# Shaping a minibinder against protocadherin beta-9

Our target is a cadherin domain of human protocadherin beta-9.

Target sequence: MVLKISENTAEGTAFRLERAQDPDEGHNSIQNYTISSNSFFHIKISGSDEGMIYPELVLDKALDREEQEELSLTLTALDGGSPSRSGTSTIRIVVLDVNDNVPQF

Starting binder sequence: SRERERIKRKLISNLRITLEANPEVFPPEDVRRFIEAAERATIEEIERLAERMLKKYPNRNFESNYRFHLSIAKRRLAALQ

In silico complex, binder last:
């Protein structure tokens, strides 16, 4: 998964991520998502009244493209099965310069 | 009631999964004590236990997860009427 995030993005901005696919149907709903240790983001969960949850990536610290142009994070989904299963995916964060906008035609 | 107990057990299970997945943040002994206390507690008391855990070991992911699952449990209790 690739997210392109402008370096002038405000702290507290949330980006909804794709939820993990669970091929085993509704018995083992995802209970949480965690993310690899980093200084810029944390995972917040949100969802419906029916208990289905979605991960949101929340920016905690301002991005600076001159400091870091990319960040690779590991997202881990945790289900409530017994035994619990976990899946991982990679989130590639690409930091955009505010002056790198290219007009679209 | 059996349904209230079922709702509580599901809440505890949801919280256990996140706490156990983060041993660098939540020492396993503290997690064990939290779970043991929660099993004997009301849902309202579980809220206090979770807030104490967060005060001792701040973690935004657990905070979000805990509050989400607590809100679901409270909504389900209200639906029992």
């Amino acid at each position: 998964m690739v997210l392109k995030i402008s370096e002038n993005t405000a702290e507290g901005t949330a980006f909804r991520l794709e939820r993990a696919q669970d091929p085993d149907e509704g018995h083992n709903s995802i209970q949480n998502y965690t993310i690899s240790s980093n200084s810029f983001f944390h995972i917040k969960i949100s969802g419906s009244d029916e208990g289905m949850i979605y991960p949101e990536l929340v920016l905690d610290k301002a991005l600076d493209r001159e400091e870091q142009e990319e960040l690779s994070l590991t997202l881990t989904a945790l289900d409530g099965g017994s035994p619990s299963r976990s899946g991982t995916s990679t989130i590639r964060i690409v930091v955009l310069d505010v002056n790198d906008n290219v007009p679209q035609f | 009631s059996r349904e209230r107990e079922r709702i509580k057990r599901k809440l505890i299970s949801n919280l256990r999964i996140t706490l156990e997945a983060n041993p660098e943040v939540f020492p396993p002994e503290d997690v064990r004590r939290f779970i043991e206390a929660a099993e004997r507690a009301t849902i309202e008391e579980i809220e206090r236990l979770a807030e104490r855990m967060l005060k001792k070991y701040p973690n935004r992911n657990f905070e979000s997860n805990y509050r989400f699952h607590l809100s679901i449990a409270k909504r389900r209790l209200a639906a029992l009427q």

Every verdict on binding here comes from a predicted score for the interface, and the structures too are computed rather than measured.

## I to W at position 17

We begin in the binder's first helix with I to W at position 17, which is predicted to boost binding greatly. I17 rests against the target's Q31, L78 and G80. The much larger tryptophan keeps L78 and spreads over the target's N32, Y33, T34, T76 and A77, so its broad ring seems well suited to this surface of strands.

Other contacts shift too. The binder's N14 gains hydrogen bonds and packing with target N32, while the binder's N65 stops packing there and its S64 lets go of target K44 and I45. We carry W17 forward in the running best.

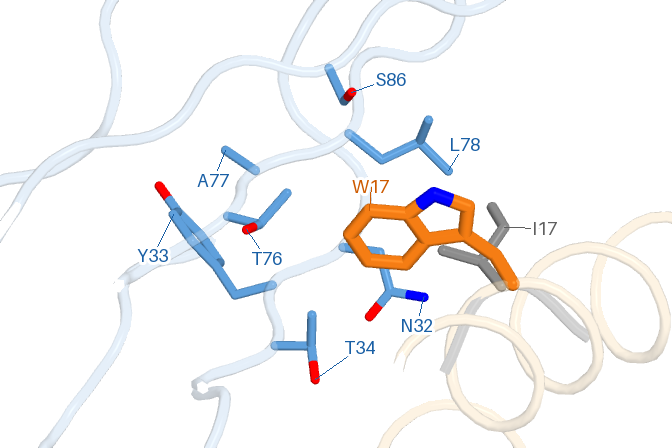
I to W at binder position 17, with the old binder laid onto the new pose, the old side chain in gray, the new in orange, and target residues including N32, T34, T76 and L78 in blue. The close-ups each come from a single predicted structure, whose polar contacts are dashed; some don't hold up in repeat predictions, and the text doesn't count them.

## H to S at position 69

In the binder's fourth helix, H to S at position 69 ranks far worse than the running best. H69 both hydrogen-bonds to the target's N32 and lies against it. Serine may be too short to do the same, but this variant cannot be placed reliably on the target, so we have no new contacts to inspect. We keep H69.

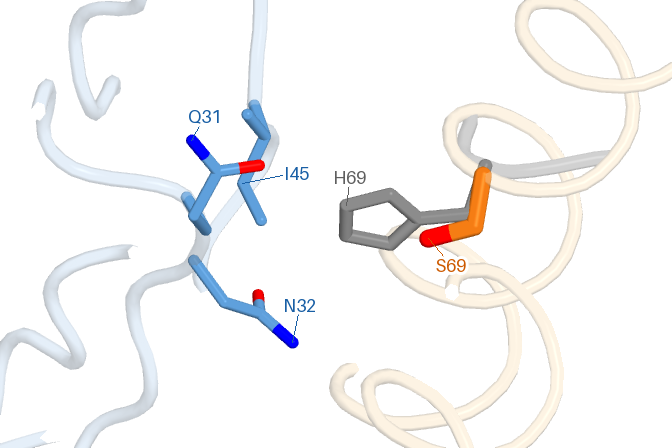
H to S at binder position 69, beside target Q31, N32 and I45.

## K to M at position 10

With K to M at position 10, computed binding stays about the same. Either side chain only grazes the target's Q31 from the first helix, although the binder's W17 loses its contact with target A77. The lysine's charge apparently matters little at this fringe, and the substitution is not adopted.

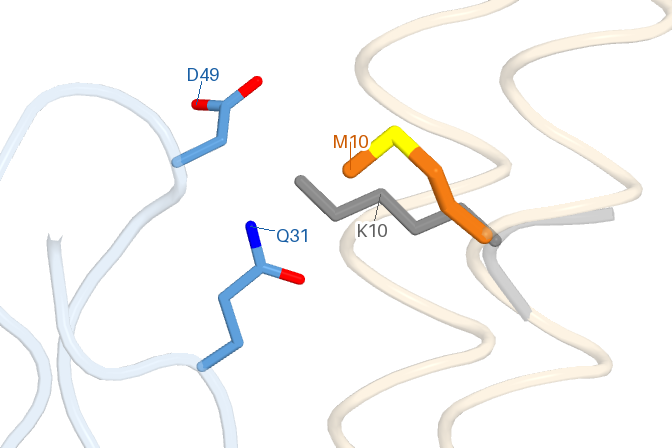
K to M at binder position 10, with target Q31 and D49.

## N to D at position 14

A turn along that helix, N to D at position 14 gives a poorer predicted binder. N14 nestles against target N32 and makes both side-chain and backbone hydrogen bonds with it. D14 retains only the backbone bond. Aspartate has nearly the same shape as asparagine, but it is negatively charged and its side chain cannot donate a hydrogen bond. Either difference could account for the drop, and N14 stays.

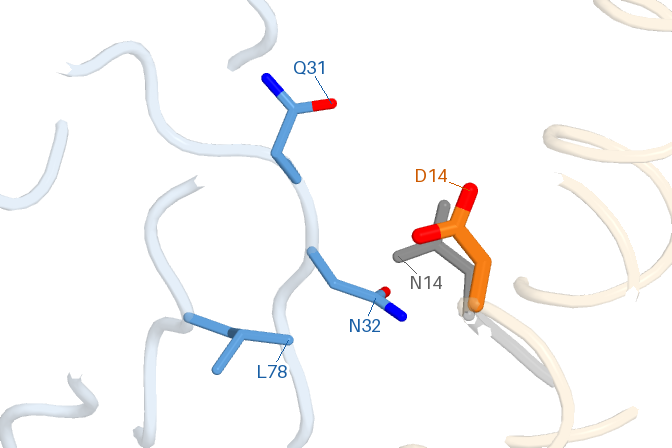
N to D at binder position 14, near target Q31, N32 and L78.

## W to S at position 17

Now take W to S at position 17: computed binding falls sharply. Of the target patch that tryptophan covers, serine touches only L78. It adds a hydrogen bond to the backbone of target D79, while the binder's S13 bonds to the backbone of target G80 and the binder's A21 meets target L78.

These gains apparently cannot replace the ring's coverage, especially as the binder's N14 loosens on target N32 and its N61 leaves target H42. The running best keeps W17.

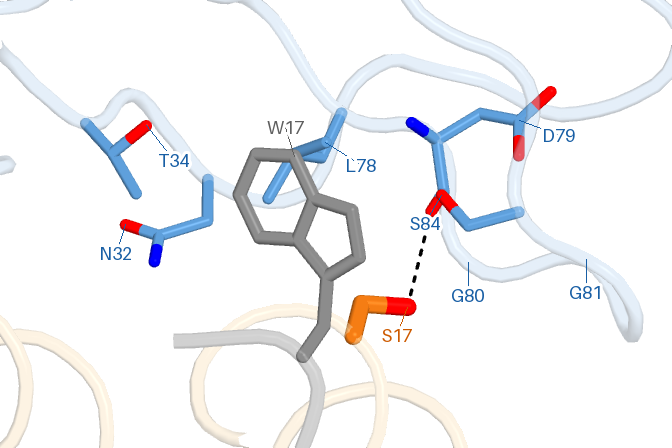
W to S at binder position 17, with target residues including N32, T34, L78, D79 and G80.

## A to L at position 21

A to L at position 21, at the end of the first helix, is predicted to diminish binding. Alanine brushes target T34, and leucine makes only glancing contact with target T34 and T76. The binder's W17 even gains a hydrogen bond to target S86. The contacts do not explain this loss, and we stay with alanine.

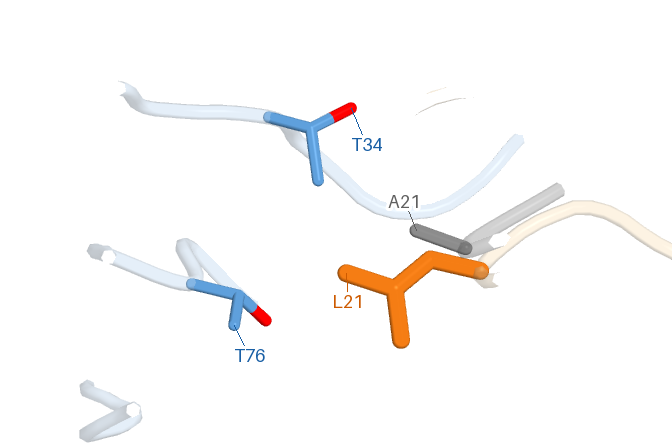
A to L at binder position 21, beside target T34 and T76.

## N to H at position 22

In the adjoining loop, N to H at position 22 ranks far better. Asparagine only skims the target's T34 and I35, whereas histidine makes a hydrogen bond to T34. Its ring plausibly holds a nitrogen at a distance and angle that the shorter amide cannot manage.

Meanwhile, the binder's W17 gains a hydrogen bond to target S86, and its F68 loses contact with target G47. That S86 bond also appears in the poorer L21 variant, so it is unlikely to be the whole explanation. H22 joins W17 in the running best.

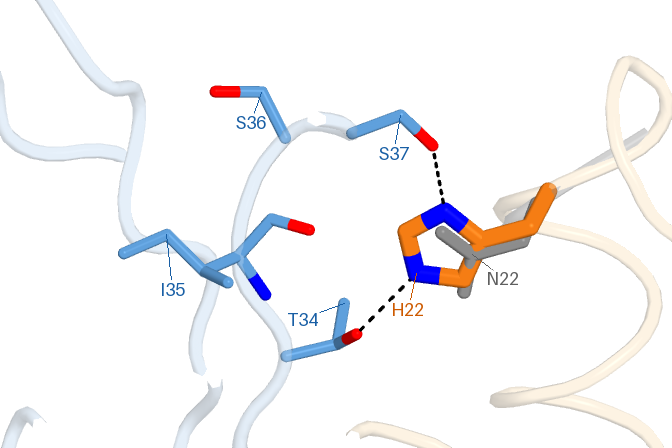
N to H at binder position 22, alongside target T34, I35, S36 and S37.

## W to F at position 17

W to F at position 17 is far inferior by the score. Phenylalanine keeps much of the patch, touching target N32, Y33, T34, T76 and L78. However, it misses target A77 and has no ring NH to donate to target S86. The binder's T18 also loses its hydrogen bond to target N32, although its H69 gains one to the backbone of target Q31.

An aromatic ring alone therefore seems insufficient. Together with isoleucine and serine, this points to a need for tryptophan's full size, and perhaps its donor. We keep W17.

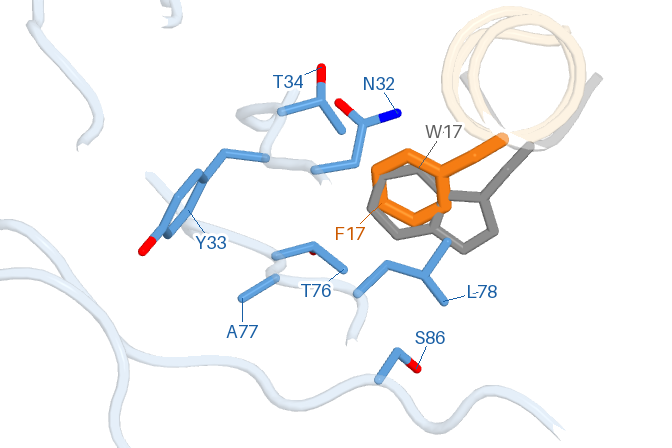
W to F at binder position 17, among target residues including N32, T34, A77, L78 and S86.

## N to S at position 65

Back in the fourth helix, N to S at position 65 lowers computed binding. N65 links target N32 and the backbone of target Y33 through hydrogen bonds, while serine bonds only to N32. Elsewhere, the binder's F68 meets target G47, and its H69 and R76 bond to the target backbone at Q31 and D49, respectively. The bridging amide appears to be worth more than those additions, so N65 remains.

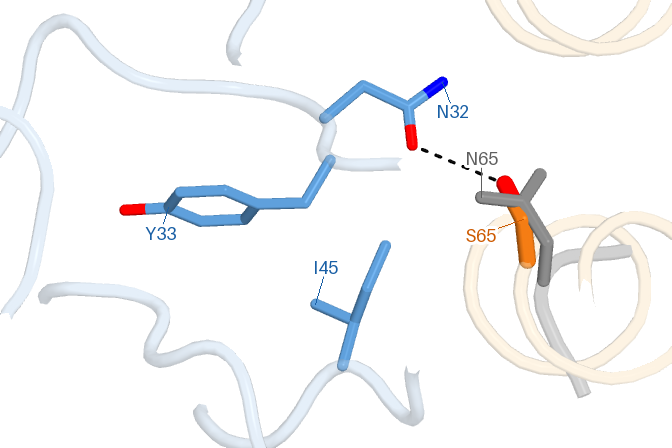
N to S at binder position 65, near target N32, Y33 and I45.

## N to L at position 61

N to L at position 61, in the same helix, makes a much poorer predicted binder. N61 sits against target H42 and hydrogen-bonds to the backbone of target I43. Leucine is similar in size, but its side chain cannot make that bond. This is a likely cause, though the variant has no trustworthy modelled placement in which to check it. We set it aside.

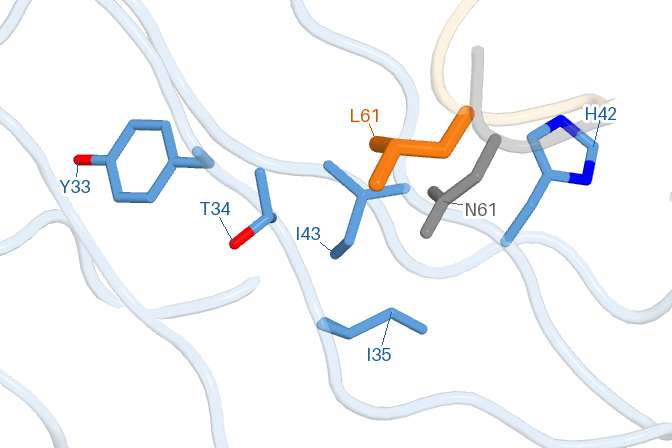
N to L at binder position 61, with target Y33, T34, I35, H42 and I43.

## N to F at position 61

At the same site, N to F at position 61 ranks far worse than the running best. The ring finds packing against target Y33, T34 and I43, but gives up the H42 contact and the I43 backbone bond. The binder's S64 and N65 also lose their bonds to the target backbone, and its W17 loses the bond to target S86.

New packing by the binder's A21 and F68 does not rescue the variant. Both hydrophobic replacements suggest that this stretch of target backbone needs a polar partner, and we retain N61.

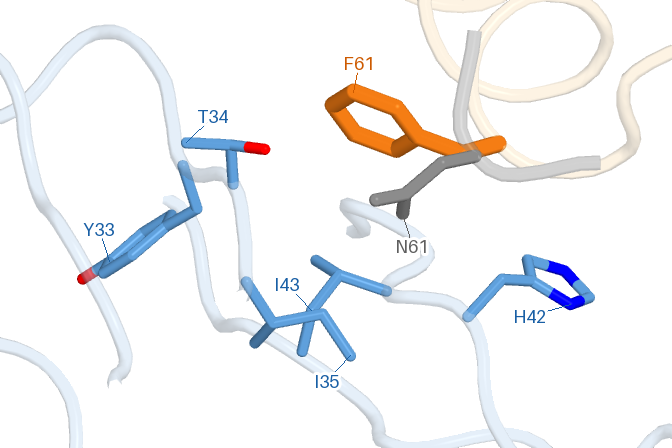
N to F at binder position 61, beside target Y33, T34, I35, H42 and I43.

## F to Y at position 68

F to Y at position 68 leaves the ranking essentially unchanged. From the fourth helix, phenylalanine leans on the target's I45 and I53, while tyrosine keeps only I45. An aromatic ring against I45 may be enough, with the added hydroxyl bringing no evident advantage. The running best keeps F68.

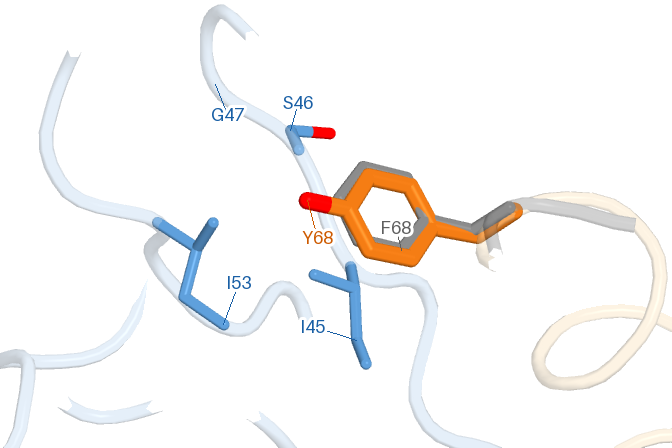
F to Y at binder position 68, near target I45, S46, G47 and I53.

## E to L at position 24

Computed binding goes down with E to L at position 24. This loop glutamate touches target S37 and hydrogen-bonds to it, whereas leucine finds no lasting partner on the target. The bond between binder W17 and target S86 disappears as well. A serine hydroxyl presumably suits a polar neighbor better than a hydrocarbon, and E24 stays.

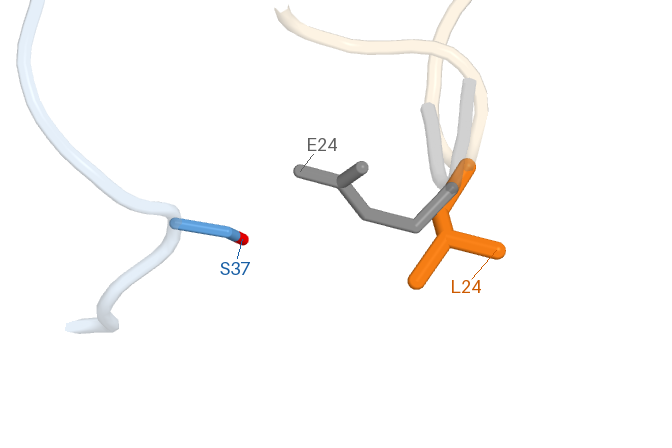
E to L at binder position 24, with target S37.

## N to E at position 14

N to E at position 14 is predicted to diminish binding greatly. In the current running best, N14 hydrogen-bonds to target Q31 as well as engaging target N32. Glutamate preserves the N32 contacts but loses Q31. The binder's W17 also loses its bond to target S86, and the binder's R60 no longer packs against the target's D60.

Both acidic substitutions fare poorly here, which suggests a preference for a neutral amide that can donate as well as accept. We keep N14.

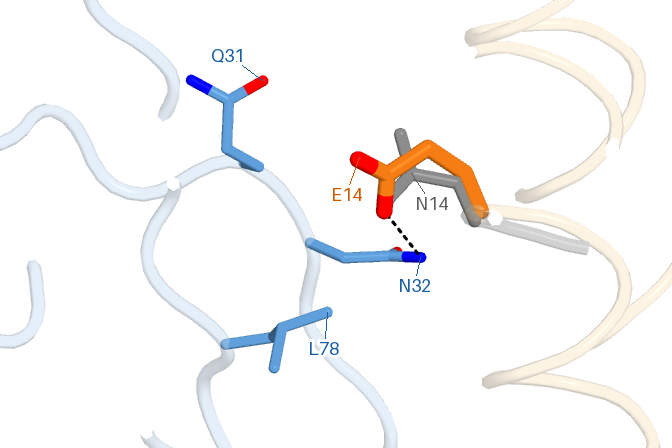
N to E at binder position 14, alongside target Q31, N32 and L78.

## A to G at position 21

A to G at position 21 is inferior by the score. Alanine's light touch on target T34 vanishes, along with the hydrogen bonds from binder W17 to target S86 and from binder N65 to the backbone of target Y33. The binder's F68 does gain contact with target G47.

Glycine may loosen the end of the helix. Since leucine also ranks worse, the site may prefer a residue that is both small and helix-forming. A21 remains.

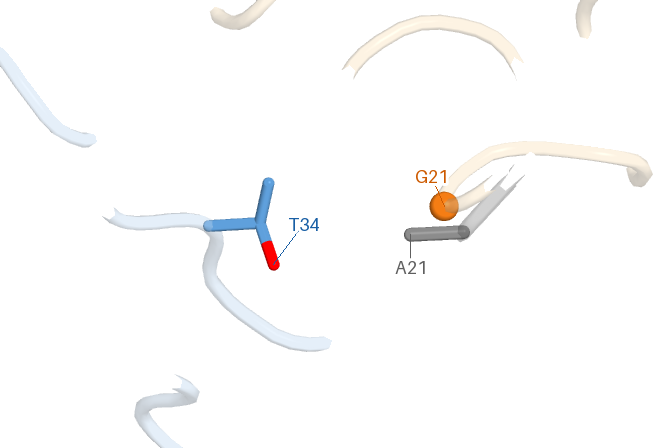
A to G at binder position 21, beside target T34.

## H to N at position 69

With H to N at position 69, computed binding drops steeply. Histidine's hydrogen bond and packing with target N32 give way to faint contact with target Q31 and N32. The binder's N14, W17 and N65 each lose an interaction too, and a new salt bridge from binder R75 to target D49 does not compensate.

Serine and asparagine are both polar, so histidine's reach and ring shape probably matter beyond polarity alone. We retain H69.

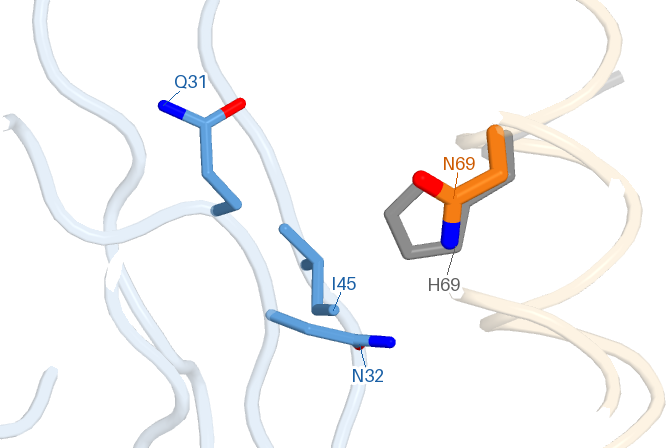
H to N at binder position 69, near target Q31, N32 and I45.

## The overall best: I to W at position 17 with N to H at position 22

The best design carries these two substitutions. It is a far better predicted binder than the starting design, and its interface is modelled with confidence.

Final binder sequence: SRERERIKRKLISNLRWTLEAHPEVFPPEDVRRFIEAAERATIEEIERLAERMLKKYPNRNFESNYRFHLSIAKRRLAALQ

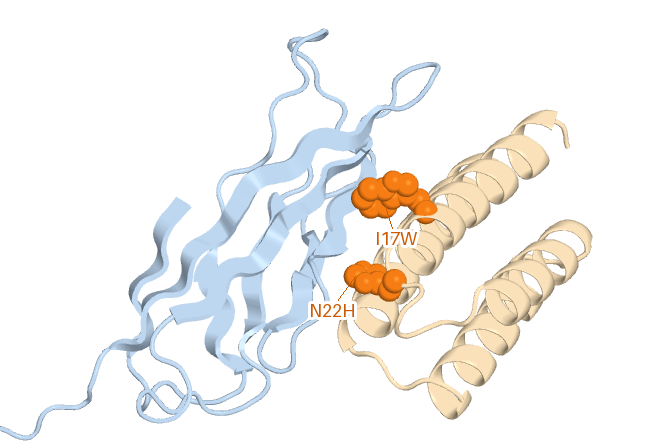
The whole final complex, with the target in pale blue, the binder in pale orange, and the substituted binder side chains W17 and H22 as orange spheres.

So what does this target want? The predictions favor tryptophan at binder position 17, covering the target strands at N32 to T34 and T76 to L78. In the nearby binder loop, they favor polar side chains that reach their partners: H22 for target T34, and E24 for target S37.

They also favor a hydrogen-bond network around target N32, supplied by the binder's N14, T18, N65 and H69. Neutral amides are preferred at binder positions 14, 61 and 65, with the latter two bonding to the target backbone, and histidine is preferred at 69. Binder position 68 accepts either phenylalanine or tyrosine against target I45. The binder's R60 and R76 form salt bridges with target D60 and D49, though no substitution tests their worth.

The predictions argue against smaller side chains at binder positions 17, 65 and 69, acids at 14, hydrophobic replacements at 24 and 61, and either leucine or glycine for alanine at 21. Overall, they favor broad tryptophan packing beside polar side chains of the right length and hydrogen-bonding character.